The target is methionine--tRNA ligase from Candidatus Kaiserbacteria bacterium RIFCSPLOWO2_01_FULL_51_21.

Target sequence: MEQEKKDLITLEDFKKVDLRIGTIRTAELVPNTDKLLRLLVDLGEEEPRQIIAGIAPFIPDPATLVGTQCVFVANMAPRELRGLVSSGMLLAARTKDGVFAFLRPTAELPVGTRLT

Starting minibinder: GEEELERRARKIIESYVVVYGLLVNIDDPEELLEFAKDVLRDVAEVYPDPEFVERFREYLERWVREKLQ

The two are predicted to dock like this:
Amino acid sequence: MEQEKKDLITLEDFKKVDLRIGTIRTAELVPNTDKLLRLLVDLGEEEPRQIIAGIAPFIPDPATLVGTQCVFVANMAPRELRGLVSSGMLLAARTKDGVFAFLRPTAELPVGTRLT
Amino acid sequence: GEEELERRARKIIESYVVVYGLLVNIDDPEELLEFAKDVLRDVAEVYPDPEFVERFREYLERWVREKLQ
């Protein structure tokens, strides 16, 4: 199956997405699930946000995520799933062969740094 | 009513699409079908009303067919 080619966008379209560096402060499996992690993510706001991510199969020990910087979409509309509210979206990559990787800055950045 | 049921079902599906976005490429037919199985299993575990679960299943199947066209 060939990878889908997406339509072109404008800079204005791209700027609608609020991309930020966040630090994962806690990470744990959502109870009674095998695919969902509950993350508390520091985006430089007053309080960390809860973000639910379907990445548990790739992360055998969620505690290894604590303290790492990743890229997040900060302006996803909040969603409720299994009684938990998710306010954002983790960015990462997965190949067809099952290789999974986070997107991380090459140097430590202030929490909440906006990507351009 | 039927419109309210479909609205509720659509919101549930969209939440899974967002949260599972790293596990599943819903533009890939095989992955879409596996995604739908996972969503239905989860809904059946969370929602105790079997009538709602059956109606959700019917809506989910229509949603999948539209994606596959």

All structures and outcomes below are computed predictions, and none has been checked by experiment.

## Candidate 1

What happens when the binder takes V19M in helix 1, with L22I and L23K in the following loop?

Predicted affinity decreases. Originally, V19 rests against target I52, A53 and L81, L22 against target I55, L90 and A92, and L23 against target K35, G54, P57 and F58. Lysine may suit that largely nonpolar patch poorly, but the candidate cannot be placed reliably, so its contacts are unknown.

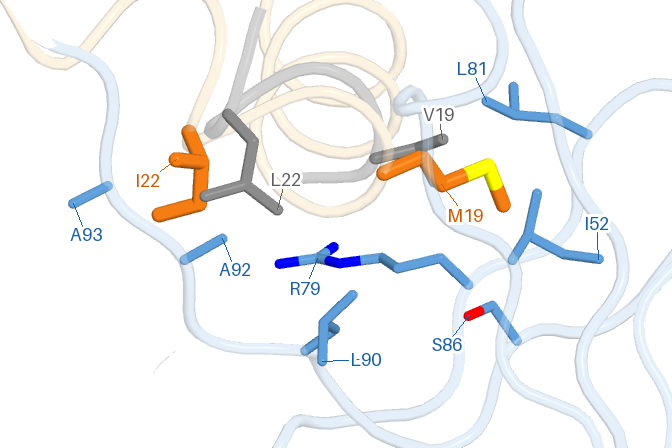
V19M and L22I near target I52, L81 and L90, with old side chains gray, new ones orange and target residues blue. Each close-up shows one of several predicted models, with close polar atoms joined by dashes; some don't hold up in repeat predictions, and the text doesn't count them.

## Candidate 2

How does the starting design respond to S15H in helix 1, L23V in the loop and R41I in helix 2?

A much weaker binder is expected. S15 originally touches target R79, and R41 forms a salt bridge with target D34 that isoleucine cannot make. Without a trustworthy pose, the responsible substitution remains unclear.

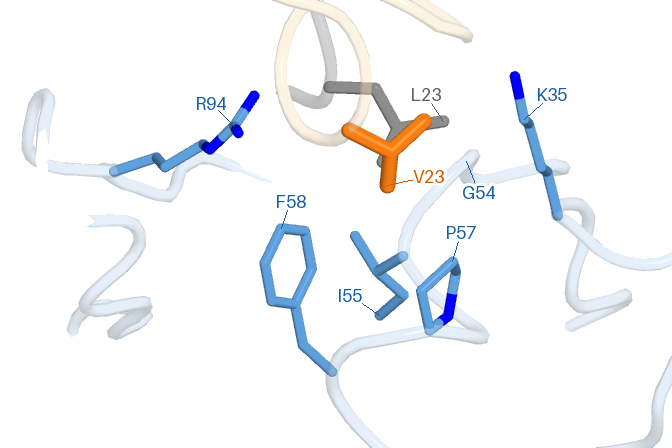
L23V beside target K35, P57 and F58.

## Candidate 3

What follows from Y20R in helix 1, L23E in the loop and E31R in helix 2?

Predicted affinity decreases sharply. In the starting design, Y20 lies against target K35 and L36, while E31 pairs with target R94. Reversing that charge and putting a carboxylate near target F58 could both be costly, though the new binding geometry is uncertain.

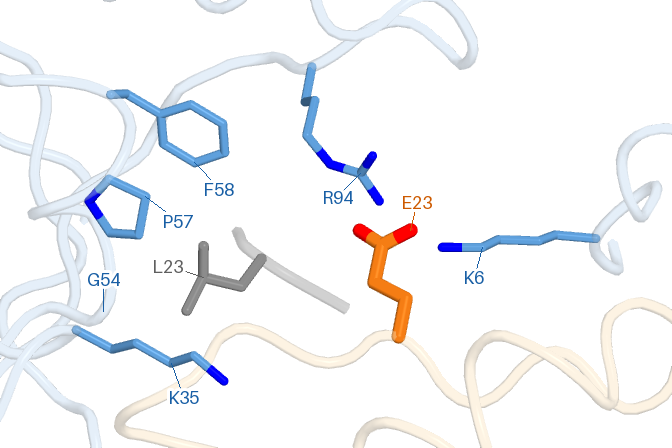
L23E, overlaid on the starting pose, near target K35, F58 and R94.

## Candidate 4

How does L22D in the loop fare alongside R41Y and E45L in helix 2?

This is expected to be a far weaker binder, so the starting design remains the current lead. No dependable pose emerges. Plausibly, aspartate is unwelcome among target I55, L90 and A92, and the other substitutions remove the charges that pair with target D34 and R82.

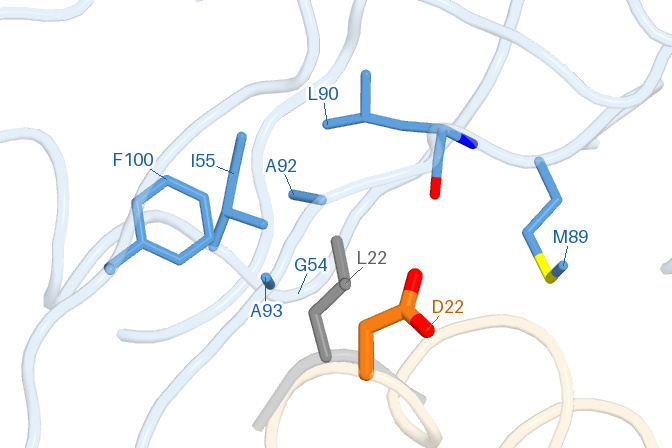
L22D, overlaid on the starting pose, near target I55, L90 and A92.

## Candidate 5

What do S15A and V19A in helix 1 do together with Y46Y's neighbors unchanged and V46Y in helix 2?

Predicted affinity increases, and all three substitutions enter the current lead. A15 keeps the contact with target R79 and adds L81. A19 gives up valine's packing but retains the backbone hydrogen bond to target G54. Y46 lies against target R82 as valine did, and also hydrogen-bonds to its backbone, while binder D42 gains a hydrogen bond to the same arginine. Small side chains may let helix 1 settle as tyrosine secures helix 2, but their contributions cannot be separated.

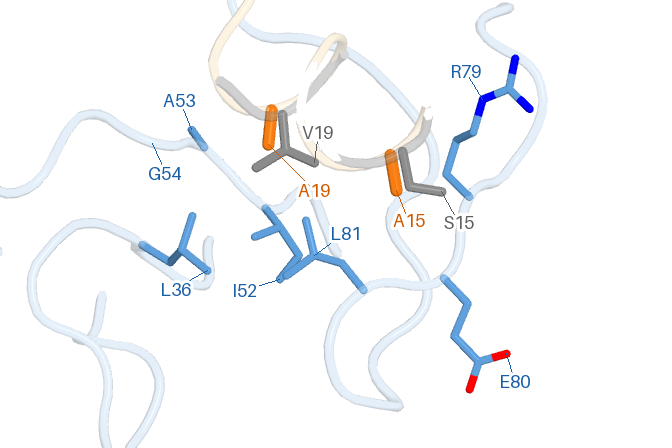
V19A and S15A near target I52, G54, R79 and L81.

## Candidate 6

Where do E14N in helix 1 and E45R in helix 2 take the current lead?

They decrease predicted affinity. Binder position 14 only grazes target R79 either way. E45R trades a salt bridge with target R82 for one with target D34, suggesting that the original pairing is worth more.

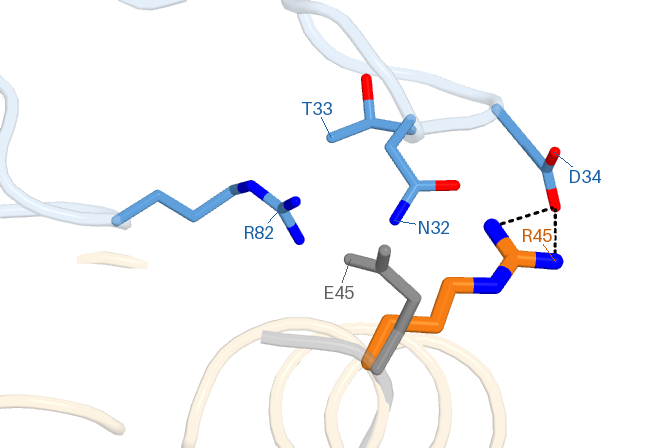
E45R near target D34 and R82.

## Candidate 7

What is the effect of combining A15Q, L22V and Y46Q?

Predicted affinity falls steeply. Q15 exchanges target L81 for E80, bonding to its backbone, and V22 adds target A92 to the L91 contact that leucine makes in the current lead. Q46 still touches target R82, but the hydrogen bonds to it from binder positions 46 and 42 disappear. Those losses may outweigh the gains.

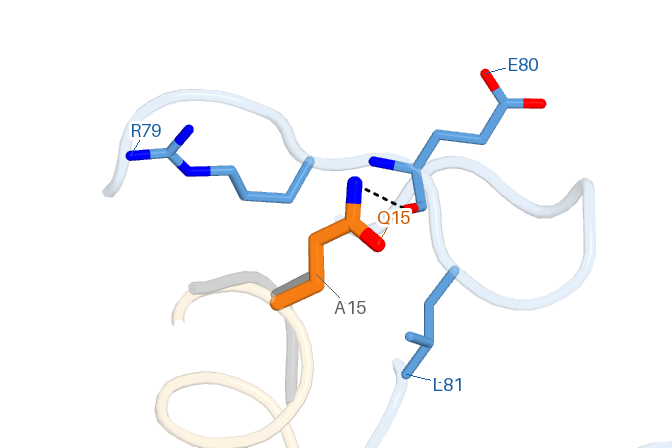
A15Q beside target R79, E80 and L81.

## Candidate 8

How do E14Q and Y16W in helix 1 perform with D42E in helix 2?

The result is expected to bind much more weakly. Position 14 stays marginal, and W16 adds target L36 to tyrosine's contact with L81. E42 keeps the salt bridge to target R82 but loses aspartate's packing and backbone hydrogen bond there. Its longer side chain also approaches target D34, where repulsion is plausible.

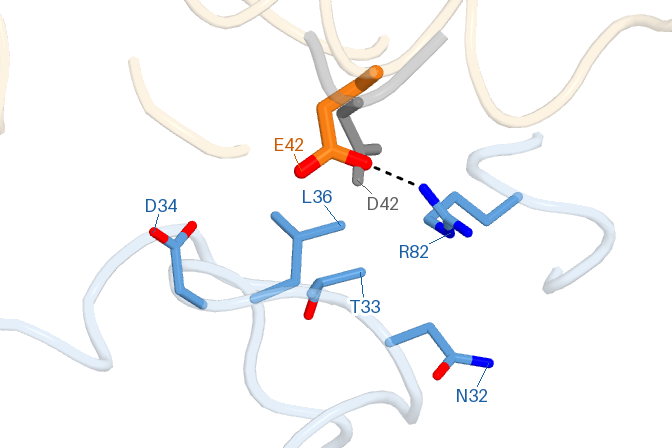
D42E near target D34 and R82.

## Candidate 9

What if only the loop changes, through L22P and L23V?

A stronger binder is expected, and both substitutions are carried forward. P22 meets target I55 and L90 in place of L91. V23 preserves leucine's contacts with target I55, F58 and F100 and its backbone hydrogen bond to R94, while binder A19 now reaches target I52. Proline may hold the loop in a suitable shape. L23V also appears in candidate 2, a reminder that a combination's outcome need not apply to each member.

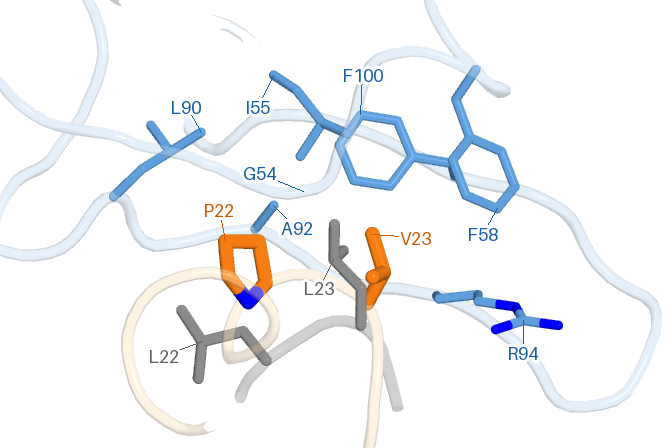
L22P and L23V among target I55, F58, L90 and F100.

## Candidate 10

What comes of Y16W, A19Q and R41V?

Predicted affinity decreases greatly. W16 again adds target L36, and Q19 adds target L81, but V41 loses the salt bridge to target D34. Nearby, binder Y20 leaves target L36, P22 shifts from target L90 to A92, and V23 leaves target I55. Extra bulk on helix 1 may be displacing its neighbors.

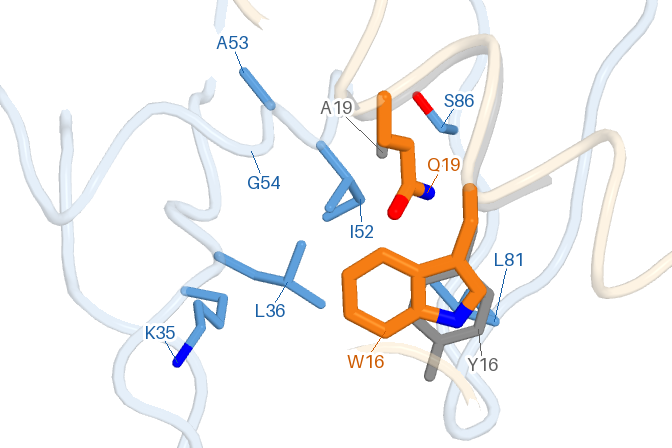
A19Q and Y16W near target L36, I52 and L81.

## Candidate 11

How does helix 1 respond to A9F, V17I and G21A?

Predicted affinity increases, making this the current lead. Positions 9 and 17 have no persistent target contact before or after, whereas A21 gains one with target M89 that glycine lacks. Alanine also favors helices more than glycine does. Either effect could help, although the other two substitutions may contribute through the binder's own fold.

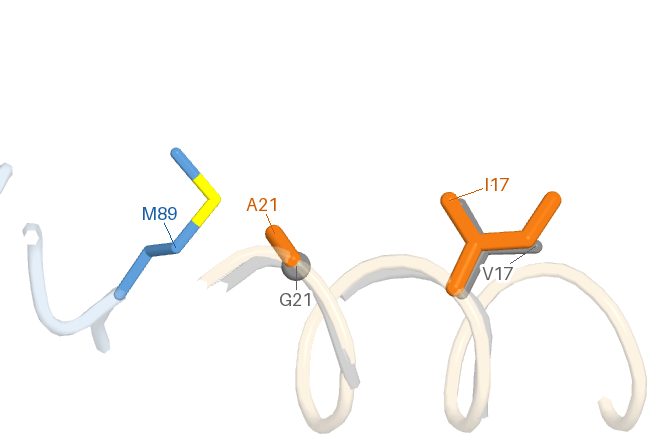
G21A and V17I, shown with target M89.

## Candidate 12

What do the aromatic substitutions Y16F and V18Y in helix 1 and P22Y in the loop produce?

They give a much weaker predicted binder. F16 retains target L81, while Y18 keeps valine's contacts with target M76 and R79 but loses M89. Y22 spreads onto target A53, A92 and F100 and adds hydrogen bonds, yet binder A19 and A21 lose target I52 and M89, respectively. The larger rings may unseat the helix despite their new contacts.

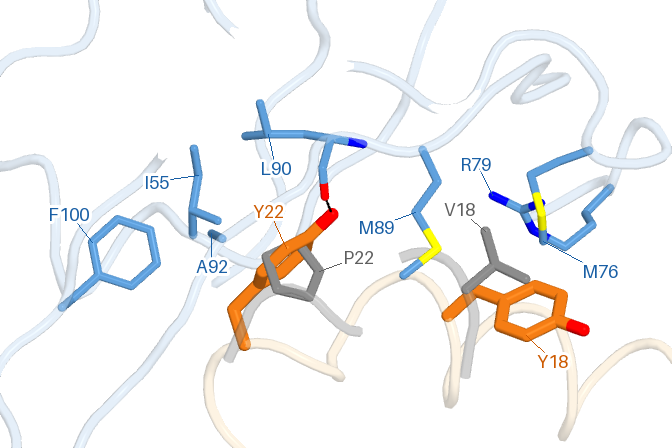
P22Y and V18Y near target I55, M76, M89 and L90.

## Candidate 13

How does V18Y fare when paired with A15D?

Predicted affinity drops substantially. D15 forms a salt bridge with target R79, as does binder E14, and Y18 bonds to the backbone of target A77 and G88. However, position 15 loses target L81 and position 18 loses target M89. Polar groups must shed water to pair up, so the new bonds may not repay the lost nonpolar packing.

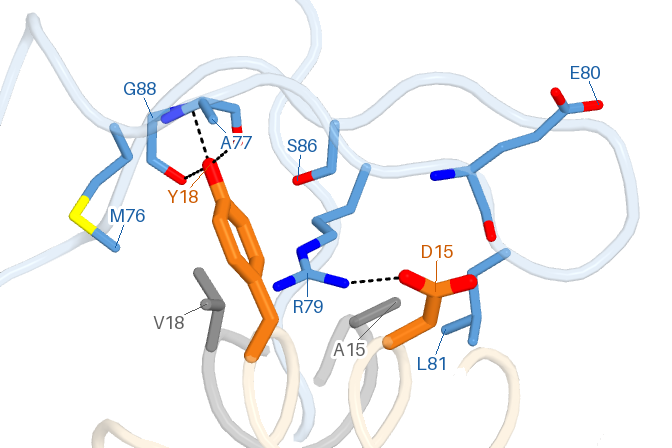
V18Y and A15D near target A77, R79, L81 and G88.

## Candidate 14

What results from P22V and D28E in the loop, plus E31Q in helix 2?

This candidate is expected to be a far weaker binder. V22 touches target A92 instead of I55 and L90, and E28 loses aspartate's salt bridge with target K96. Position 31 has no lasting contact either way. Binder A21 and V23 also part from target M89 and I55, respectively, consistent with proline organizing this stretch.

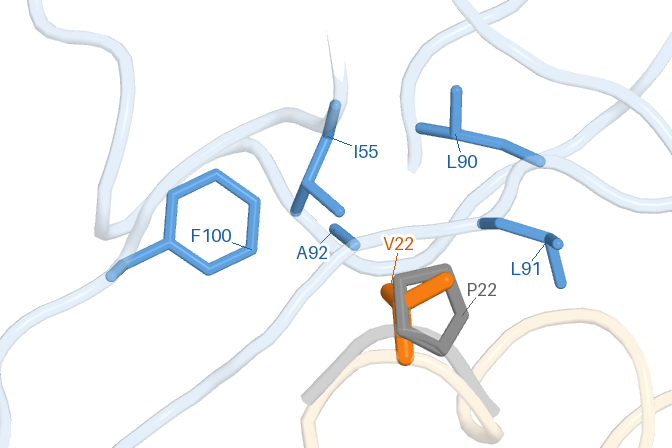
P22V near target I55, L90 and A92.

## Candidate 15

What happens with A19G, V23S and D42P?

There is a large decrease in predicted affinity. G19 keeps the backbone bond to target G54 but no longer reaches I52. S23 gains a hydrogen bond to target G54 while losing I55. P42 still contacts target R82 but cannot form the salt bridge. Glycine and proline may also destabilize their helices.

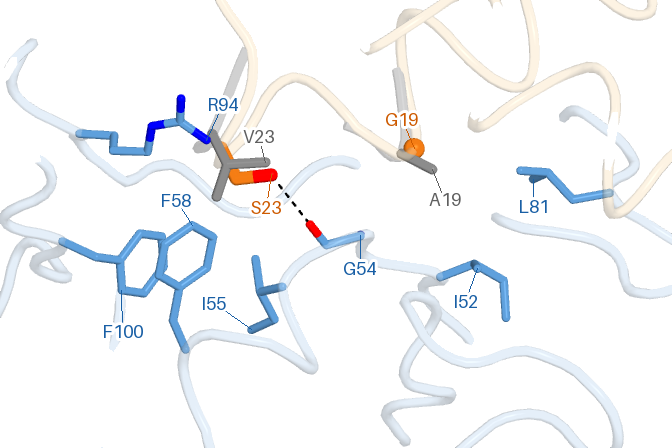
V23S and A19G near target I52, G54, I55 and F58.

## Candidate 16

How do D28I, E45Q and Y46S compare with the current lead?

Much weaker binding is predicted. I28 forfeits the salt bridge to target K96, and Q45 replaces the one to target R82 with a hydrogen bond. S46 also bonds to that arginine, but lacks tyrosine's packing and its bonds to the backbone of target R82 and G83. Binder A15, A19 and D42 lose interactions too, suggesting a loosening across both helices.

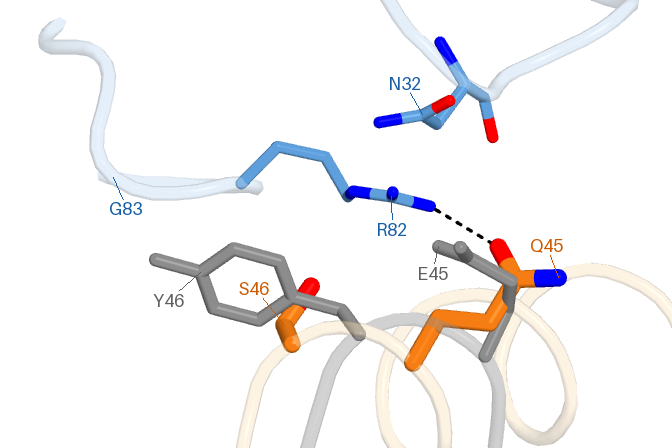
Y46S and E45Q beside target R82 and G83.

## Candidate 17

What is the outcome of Y20R with D42E and E45D?

Predicted affinity decreases. R20 keeps target K35 and G54, adding a hydrogen bond to the latter, but loses L36. Both acids still pair with target R82, although E42 again loses its packing and backbone bond and approaches target D34. Binder A19, A21 and P22 also shed contacts, so side-chain shape seems to matter alongside charge.

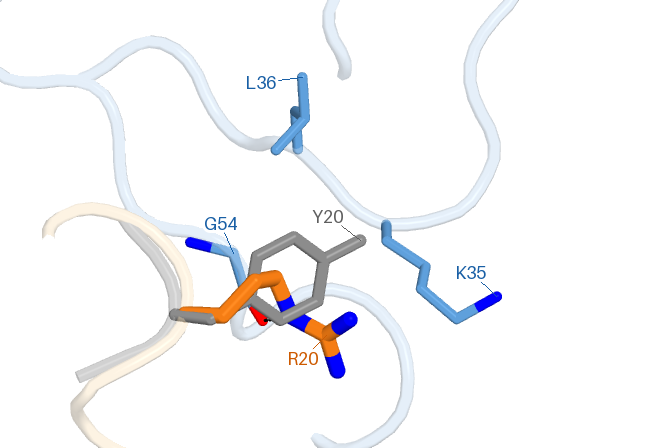
Y20R beside target K35, L36 and G54.

## Candidate 18

What do A15D, A19L and V23R do together?

A far weaker binder is expected. D15 again trades target L81 for a salt bridge with R79, while L19 picks up target L81. R23 keeps valine's packing partners and adds target K35 and G54, but brings positive charge near target R94. Although binder E34 gains a salt bridge with R94, binder E45 and Y46 lose their salt bridge and hydrogen bond to target R82. Repulsion and crowding may both contribute.

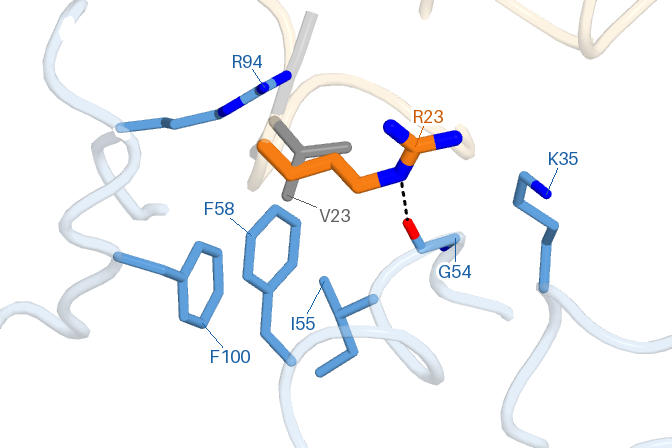
V23R among target I55, F58, R94 and F100.

## The resulting design

Candidate 11 is the best overall and is expected to be a much stronger binder than the start, with a confidently modelled interface. It carries A9F, S15A, V17I, V19A, G21A, L22P, L23V and V46Y.

Final sequence: GEEELERRFRKIIEAYIVAYAPVVNIDDPEELLEFAKDVLRDVAEYYPDPEFVERFREYLERWVREKLQ

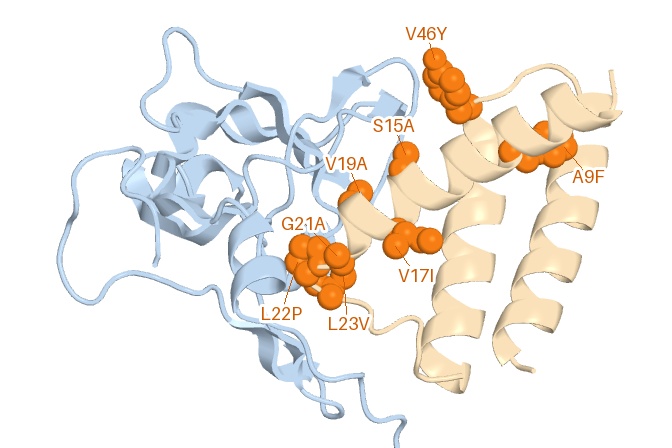
The final complex, with the target pale blue, the binder pale orange and side chains that differ from the start as orange spheres.

## What the predictions favor

Because every candidate combines substitutions, these preferences are inferences. On binder helix 1, the predictions favor compact nonpolar side chains: A15 against target R79 and L81, V18 against target M76 and M89, A21 against target M89, and A19 against target I52, with its backbone bonded to G54. Beside them, binder Y16 and Y20 cover target L81, K35 and L36.

In the loop, they favor P22 on target I55 and L90, a hydrophobic residue such as V23 on target I55, F58 and F100, and D28 paired with target K96. On helix 2, D42, E45 and Y46 surround target R82 with negative charge, aromatic packing and hydrogen bonds. Binder D38 pairs with target K35 but is never varied.

The predictions disfavor combinations that put bulk at binder positions 15, 18 or 19, glycine at 19, or charged or polar residues at 22 or 23, as well as those that weaken the hold on target R82. New contacts that displace existing packing tend to accompany lower predicted affinity.